Scientist: The target is an anti-sigma factor antagonist from an unclassified Marinomonas, possibly just one domain of it.

Target sequence: MIMQTQYDEKKHALVIQIEGRFDFSCHKAFKDAYSSVESNCKFELDMTKVTYVDSSALGMLLLLRDYAGGDQGEIVLSHCNDAVEKILRIANFDRLFSLH

Starting minibinder: NNNEEESEEEREKREKEELIEFLKESIEALERIIAELKEGDEDEEYIKQMEEALKAQKDELEEVENQ

Predicted starting complex, target first:
């Protein structure tokens, strides 16, 4: 698992790039990543290289949403593969996050 | 040396404790999401789906605590 962050000035968003398995082993790195900026930032998770998500990943997304201000926050999950997107939609997360 | 002090059993216990704390935090986050949905007059069916997800997370926490 690789996790990298960068602030995108054009989007005014913290972009978090995740590679490999997005599971419980990521929880500290993920929390460190999003807590490195103010909670009112926009967040984009670049899921291009994510191969696997599980229930822990869903929980980590909920914690990010809570940090970002709940329904006031903007969180985009971009480039999910079909399997990952299916998991997110089965969990009803497509109404909590913007899936692109 | 200190590296030998964390046996596989101790590592598993620490990881279990971390998972329990994580599940508790995610349950609290989901409870806040449900409160937001109810306050915003969201679709009752969607709220019920989220309450079912909350029940599943609480069941997972109980299962992990009882291992």

Colleague: All structures and outcomes here are computed rather than measured, with each change in binding reflecting how a structure prediction model scores that variant's interface.

Scientist: What happens when the binder's Gln49 goes to Ser?

Colleague: The variant is superior by the score and becomes the best design so far. In the binder's second helix, Gln49 rests against the target's Asn92, whereas Ser49 hydrogen-bonds to it. A short polar side chain may suit that loop residue better, although the binder's Ser26 loses contact with the target's Gly59.

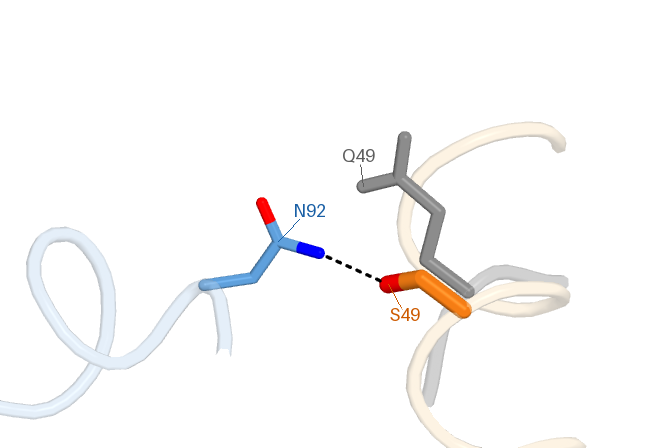
Gln49 to Ser beside the target's Asn92, with the old side chain gray, the new one orange and target residues blue. Only one of the repeated predictions is pictured each time, with dashes for its possible hydrogen bonds; the description keeps to bonds found in a majority of the models.

Scientist: What about Ser49 to Thr with Glu60 to Leu, both in the second helix?

Colleague: That is predicted to be severely damaging, and the model cannot place the binder reliably. Ser49 had its hydrogen bond to the target's Asn92, while Glu60 only grazed the target's Ser55. Threonine's extra methyl might crowd that bond, but either replacement could be responsible.

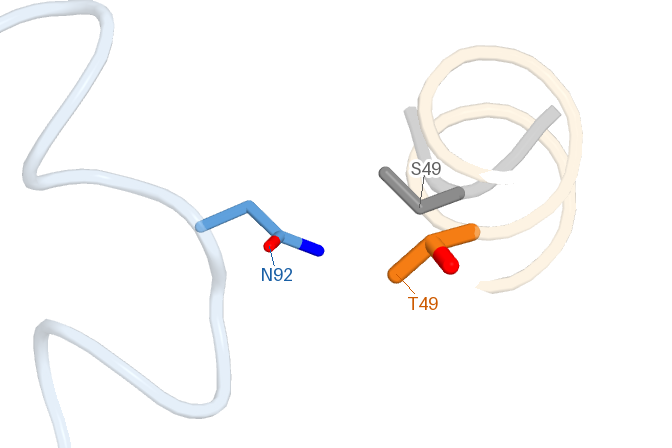
Ser49 to Thr, with the target's Asn92.

Scientist: And Leu19 to Val with Asp43 to Tyr?

Colleague: This variant is inferior by the score, and it docks differently. In the first helix, Val19 loses leucine's contact with the target's Phe24. In the binder's loop, Asp43 only brushed the target's Arg95, while Tyr43 lies against the target's Leu62 and Asp66 and hydrogen-bonds to its Arg65. Those contacts belong to another pose, so they don't simply add to the old interface.

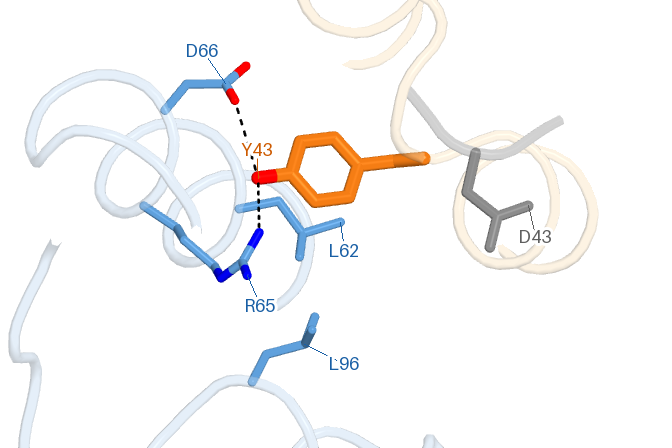
Asp43 to Tyr near the target's Leu62, Arg65, Asp66 and Leu96, with the old binder laid onto the new pose.

Scientist: How does Phe22 to Leu fare, in the first helix?

Colleague: It is far inferior by the score. Phe22 spans the target's Phe24, Ser56, Gly59, Met60 and Leu63, and leucine no longer reaches Gly59 or Leu63. The binder's Ser26 regains Gly59, but this largely nonpolar patch seems to need the broad ring.

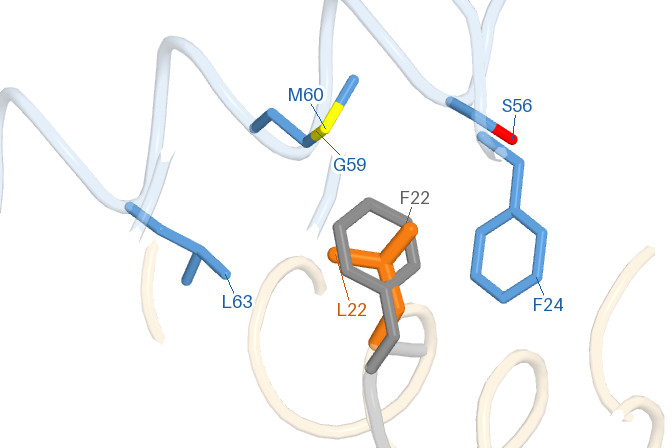
Phe22 to Leu among the target's Phe24, Ser56, Gly59, Met60 and Leu63.

Scientist: Suppose Glu18 goes to Leu and Leu19 to Gly.

Colleague: The pair is predicted to be highly damaging, leaving no trustworthy docking. Glu18 lightly touched the target's Phe24 and His27, and Leu19 leaned on that same Phe24. Glycine removes a side chain and tends to loosen helices, which could matter, though its effect isn't separated from that of Leu18.

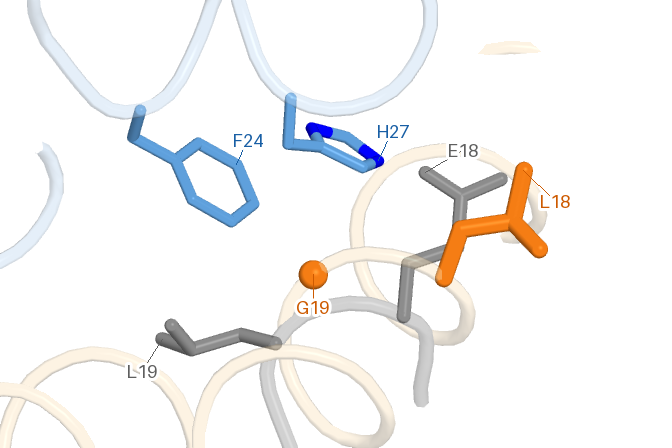
Glu18 to Leu and Leu19 to Gly, with the target's Phe24 and His27.

Scientist: What about Leu19 to Arg with Phe22 to Tyr?

Colleague: By the score, the variant is inferior. Arg19 still meets the target's Phe24, and Tyr22 keeps the ring's contacts while adding hydrogen bonds to the backbone of the target's Ser56 and Met60. The binder's Glu25, however, comes away from the target's Leu63. Extra hydrogen bonds don't guarantee a better predicted interface.

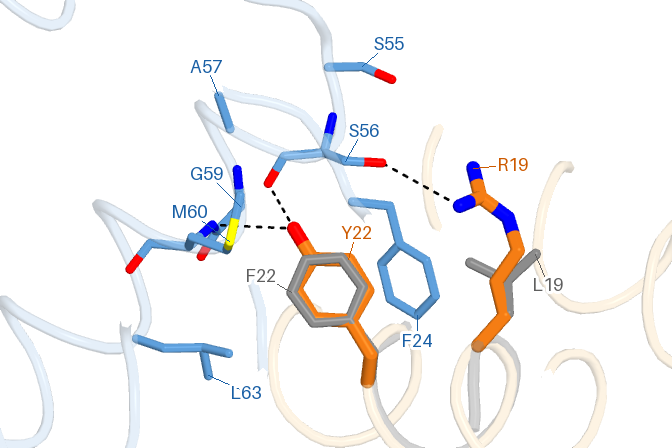
Phe22 to Tyr and Leu19 to Arg, with the target's Phe24, Ser56, Gly59, Met60, Leu63 and neighbors.

Scientist: And Leu19 to Arg alone?

Colleague: It is predicted to be tolerated, with no real gain, so Leu19 stays. Arginine's long stem takes over the contact with the target's Phe24, and it also hydrogen-bonds to the target's Ser56. That points to Tyr22 as the problem in the previous pair, perhaps because its hydroxyl is awkward to bury.

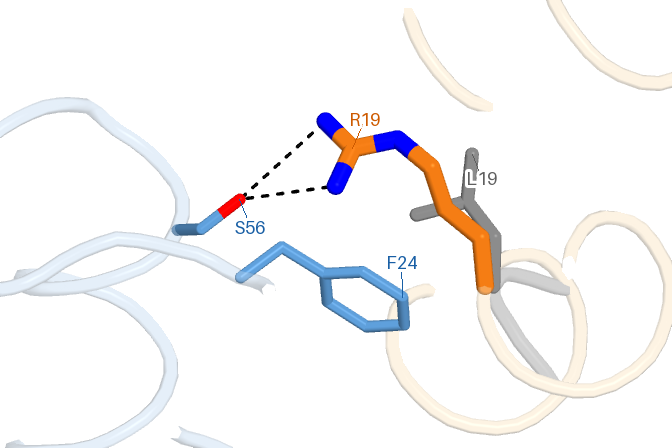
Leu19 to Arg beside the target's Phe24 and Ser56.

Scientist: What comes of Leu19 to Glu with Phe22 to Ile?

Colleague: The result is far inferior by the score, and the binder's placement becomes uncertain. Both original residues covered the target's Phe24. Losing the ring is a plausible cause, given how Leu22 fared, but a negative charge at position 19 may contribute.

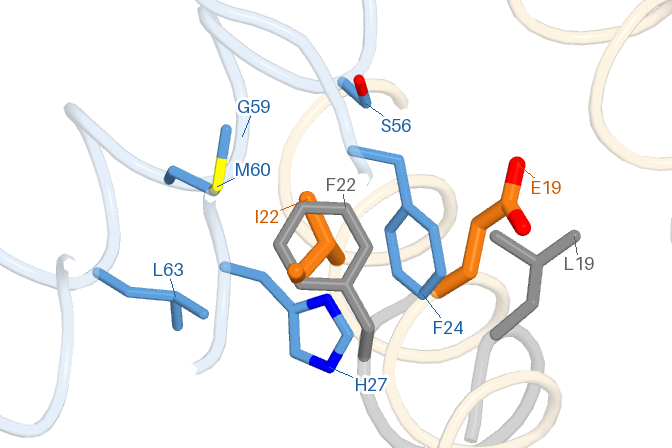
Phe22 to Ile and Leu19 to Glu, with the target's Phe24, His27, Ser56, Gly59, Met60 and Leu63.

Scientist: How about Glu25 to Phe, in the first helix?

Colleague: That is predicted to be very damaging, with no dependable binding arrangement. Glu25 lay against the target's Leu63, which might seem to invite a hydrophobic residue. The ring may be too bulky, or the charge may matter, but the contacts don't settle it.

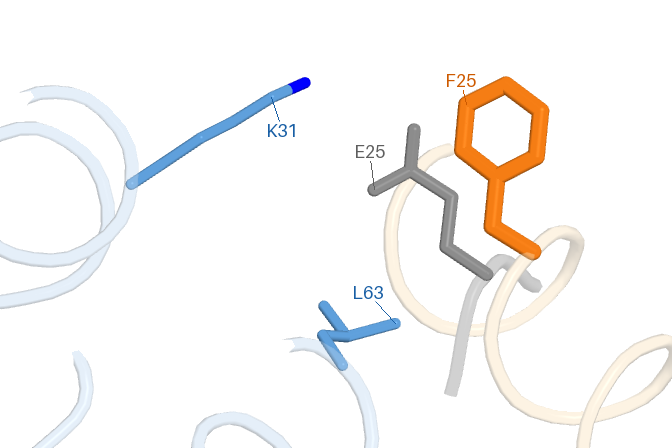
Glu25 to Phe near the target's Lys31 and Leu63, with the variant laid onto the earlier design's pose.

Scientist: What about Tyr46 to Val with Ala53 to Arg, in the second helix?

Colleague: Together they are predicted to be advantageous, and both join Ser49 in the best design so far. Val46 gives up tyrosine's hydrogen bond to the backbone of the target's Asn92, yet stays against that residue and Arg95. Arg53 reaches the target's Leu58, where alanine had no lasting contact.

The first helix's contacts change too. The binder's Glu25 forms a salt bridge with the target's Lys31, and its Glu36 meets the target's Asp71. Its Ile33 trades the target's Arg65 for Leu62, which the binder's Ala29 leaves. The helices may be seating better, though neither replacement can be credited alone.

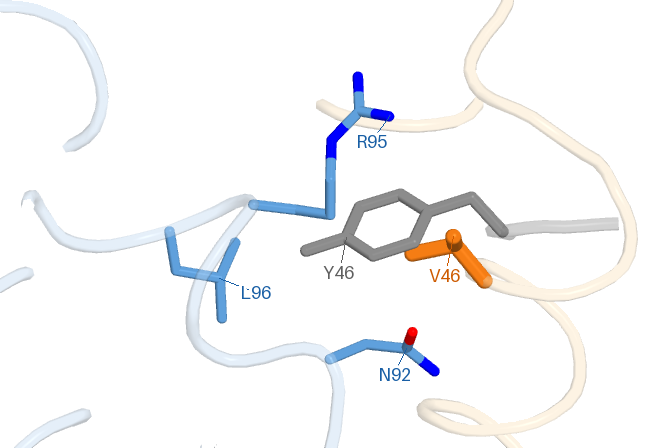
Tyr46 to Val, with the target's Asn92, Arg95 and Leu96.

Scientist: And Ser26 to Leu, in the first helix?

Colleague: Superior by the score, this variant becomes the best design so far. Serine only skimmed the target's Gly59 and Leu63, while leucine sits against both and Leu62 as well. Glycine leaves room on a helix surface, and leucine probably fills it between nonpolar neighbors. The gain comes despite the binder's Met50 losing the target's Asn92 and Phe93, and its Arg53 loosening from the target's Leu58.

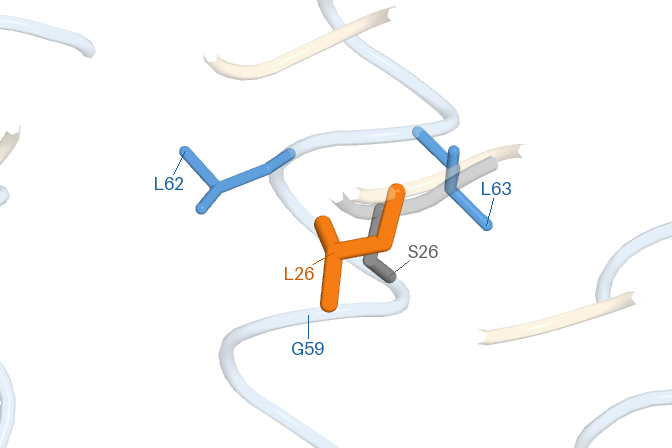
Ser26 to Leu among the target's Gly59, Leu62 and Leu63.

Scientist: What if Glu25 goes to Arg and Arg32 to Glu?

Colleague: The swap is predicted to be severely damaging. Salt bridges give way to like charges, with Arg25 near the target's Lys31 and Glu32 near its Asp66. The binder's Leu26 also slips off the target's Leu63. Repulsion is the likely reason, though each replacement's share is unknown.

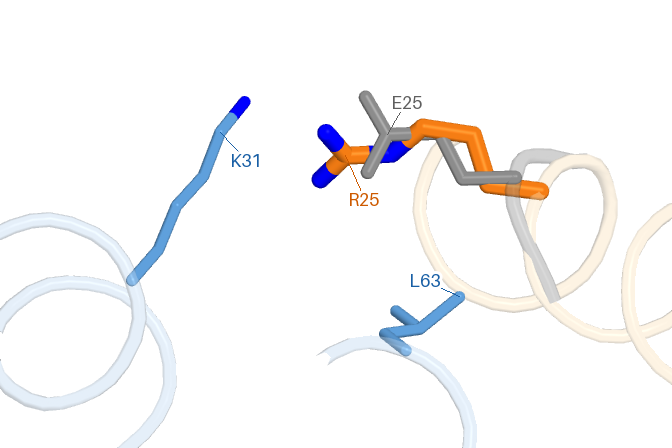
Glu25 to Arg, with the target's Lys31 and Leu63.

Scientist: How does Ala29 to Val with Arg32 to Gly do?

Colleague: It is inferior by the score. Ala29 touched the target's Asp66, and valine adds the target's Leu62 and Leu63, but Gly32 abandons the salt bridge to Asp66. The binder's Glu25 and Met50 regain the target's Leu63 and Phe93, respectively. The added packing may not repay the lost bridge, and both new residues favor helices less.

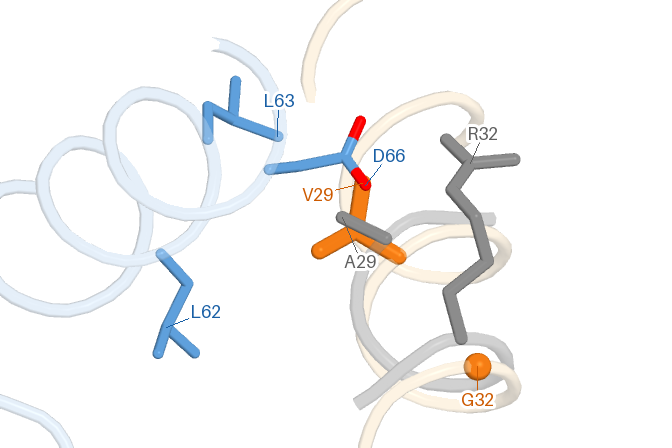
Ala29 to Val and Arg32 to Gly, with the target's Leu62, Leu63 and Asp66.

Scientist: What about Lys13 to Glu with Gly40 to Lys?

Colleague: The score is essentially unchanged, so neither is kept. Position 13 has no stable target contact either way. Lys40, at the end of the first helix, makes a salt bridge with the target's Asp71 that glycine couldn't, and the binder's Met50 touches the target's Phe93. A bridge at the rim may be too exposed to water to add much.

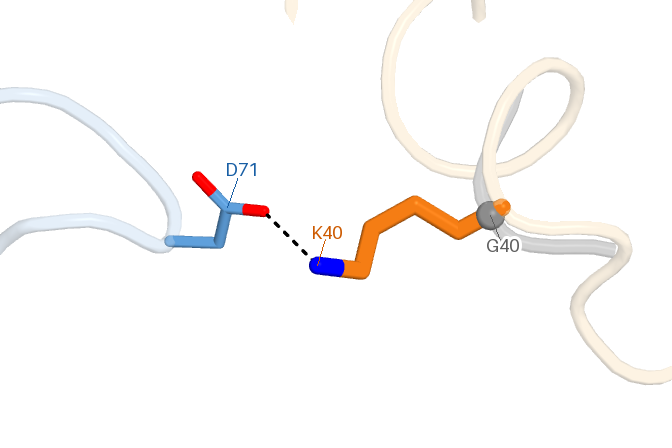
Gly40 to Lys beside the target's Asp71.

Scientist: And Arg32 to Lys?

Colleague: The replacement is predicted to be damaging. Lysine keeps the salt bridge to the target's Asp66, but the binder's Leu26 loses the target's Leu63. Charge alone appears insufficient, and arginine's reach and broad, flat tip may hold the helix in a better position.

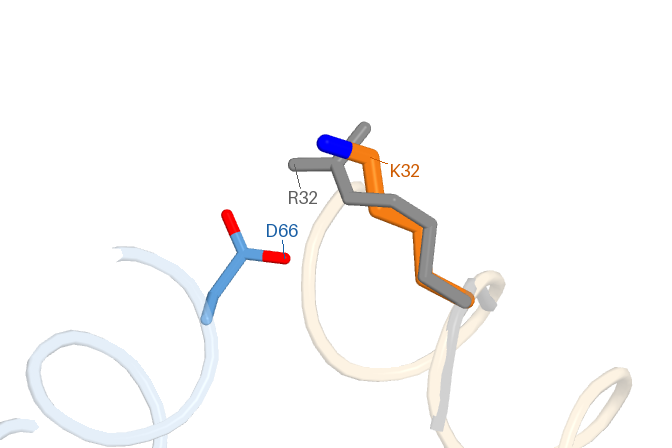
Arg32 to Lys beside the target's Asp66.

Scientist: What happens with Glu45 to Asn and Arg53 to Tyr?

Colleague: The pair is predicted to be tolerated, without benefit, and isn't carried forward. Position 45 only grazes the target's Asn92 in either form. Arg53 had faint contacts with the target's Leu58, Leu62, Ala91 and Phe93, while Tyr53 rests on Leu62 and hydrogen-bonds to the backbone of the target's Ser55 and Gly59. The binder's Leu26 loses the target's Leu63, possibly offsetting that.

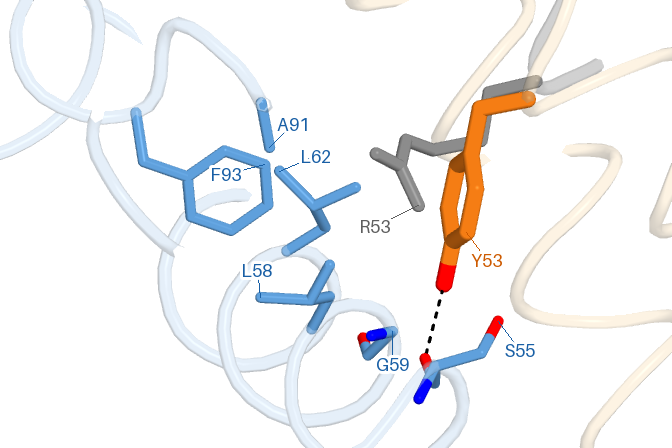
Arg53 to Tyr, with the target's Ser55, Leu58, Gly59, Leu62, Ala91 and Phe93.

Scientist: What about Leu19 to Arg, now that Leu26, Val46 and Arg53 are present?

Colleague: Again the score is about level, and Leu19 remains. Arginine preserves the contact with the target's Phe24 and adds the hydrogen bond to its Ser56, suggesting that either side chain covers this spot adequately.

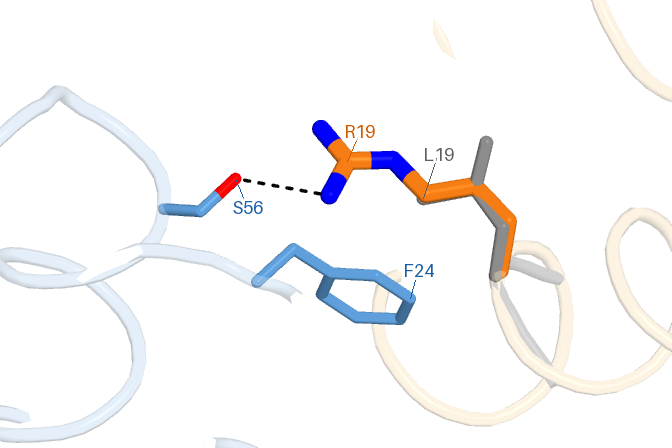
Leu19 to Arg, with the target's Phe24 and Ser56.

Scientist: And Glu36 to Lys with Leu37 to Trp, in the first helix?

Colleague: This is predicted to be tolerated but no better, so the best design so far stands. Lys36 gives up a salt bridge to the target's Arg65, but also removes a like charge near the target's Asp71, which it now only brushes. Trp37 meets the target's Leu96 as leucine did.

Elsewhere, the binder's Phe22 gains the target's His27, Glu25 replaces Leu26 against the target's Leu63, and Ile33 moves from the target's Leu62 to Leu96. The binder's Ser49 loses its hydrogen bond to the target's Asn92. These gains and losses may cancel.

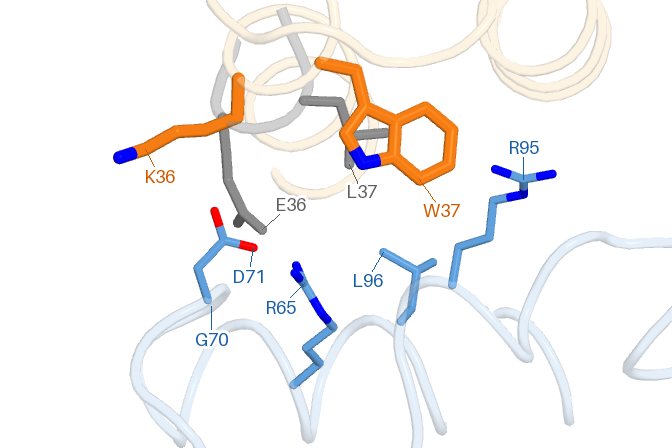
Glu36 to Lys and Leu37 to Trp, with the target's Arg65, Gly70, Asp71, Arg95 and Leu96.

Scientist: Which design is best overall?

Colleague: The one combining Ser26 to Leu, Tyr46 to Val, Gln49 to Ser and Ala53 to Arg. It is far superior to the start by the score, and its interface is predicted with confidence.

Final sequence: NNNEEESEEEREKREKEELIEFLKELIEALERIIAELKEGDEDEEVIKSMEERLKAQKDELEEVENQ

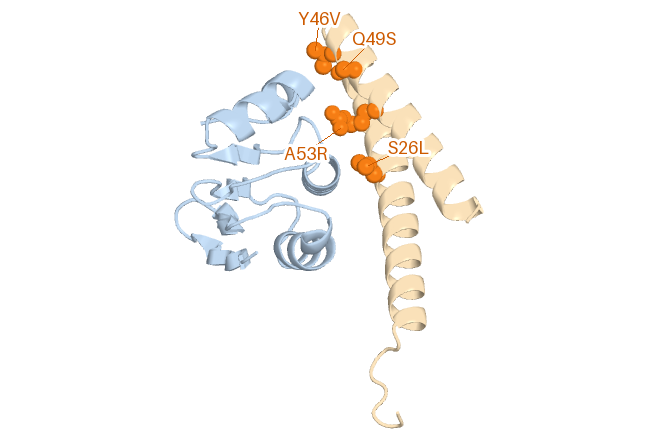
The whole final complex, with the target pale blue, the binder pale orange and side chains that differ from the start as orange spheres.

Scientist: So what does this target want from a binder?

Colleague: The predictions favor a nonpolar face on the binder's first helix, covering the target's Phe24, Gly59, Met60, Leu62 and Leu63. That means phenylalanine at binder position 22 and leucine at 26, supported by Leu30 and Ile33, with leucine or arginine at 19. Alongside, they favor matched charges, with the binder's Glu25 facing the target's Lys31 and its Arg32 facing the target's Asp66. In the second helix, they favor serine at 49 beside the target's Asn92, and Val46 with Arg53 as a pair, though position 53 looks adaptable.

They argue against shrinking Phe22 or adding a hydroxyl to it, putting phenylalanine at 25, reversing the charges at 25 and 32 together, or substituting even lysine for Arg32. Extra polar contacts at the rim bring no clear predicted gain.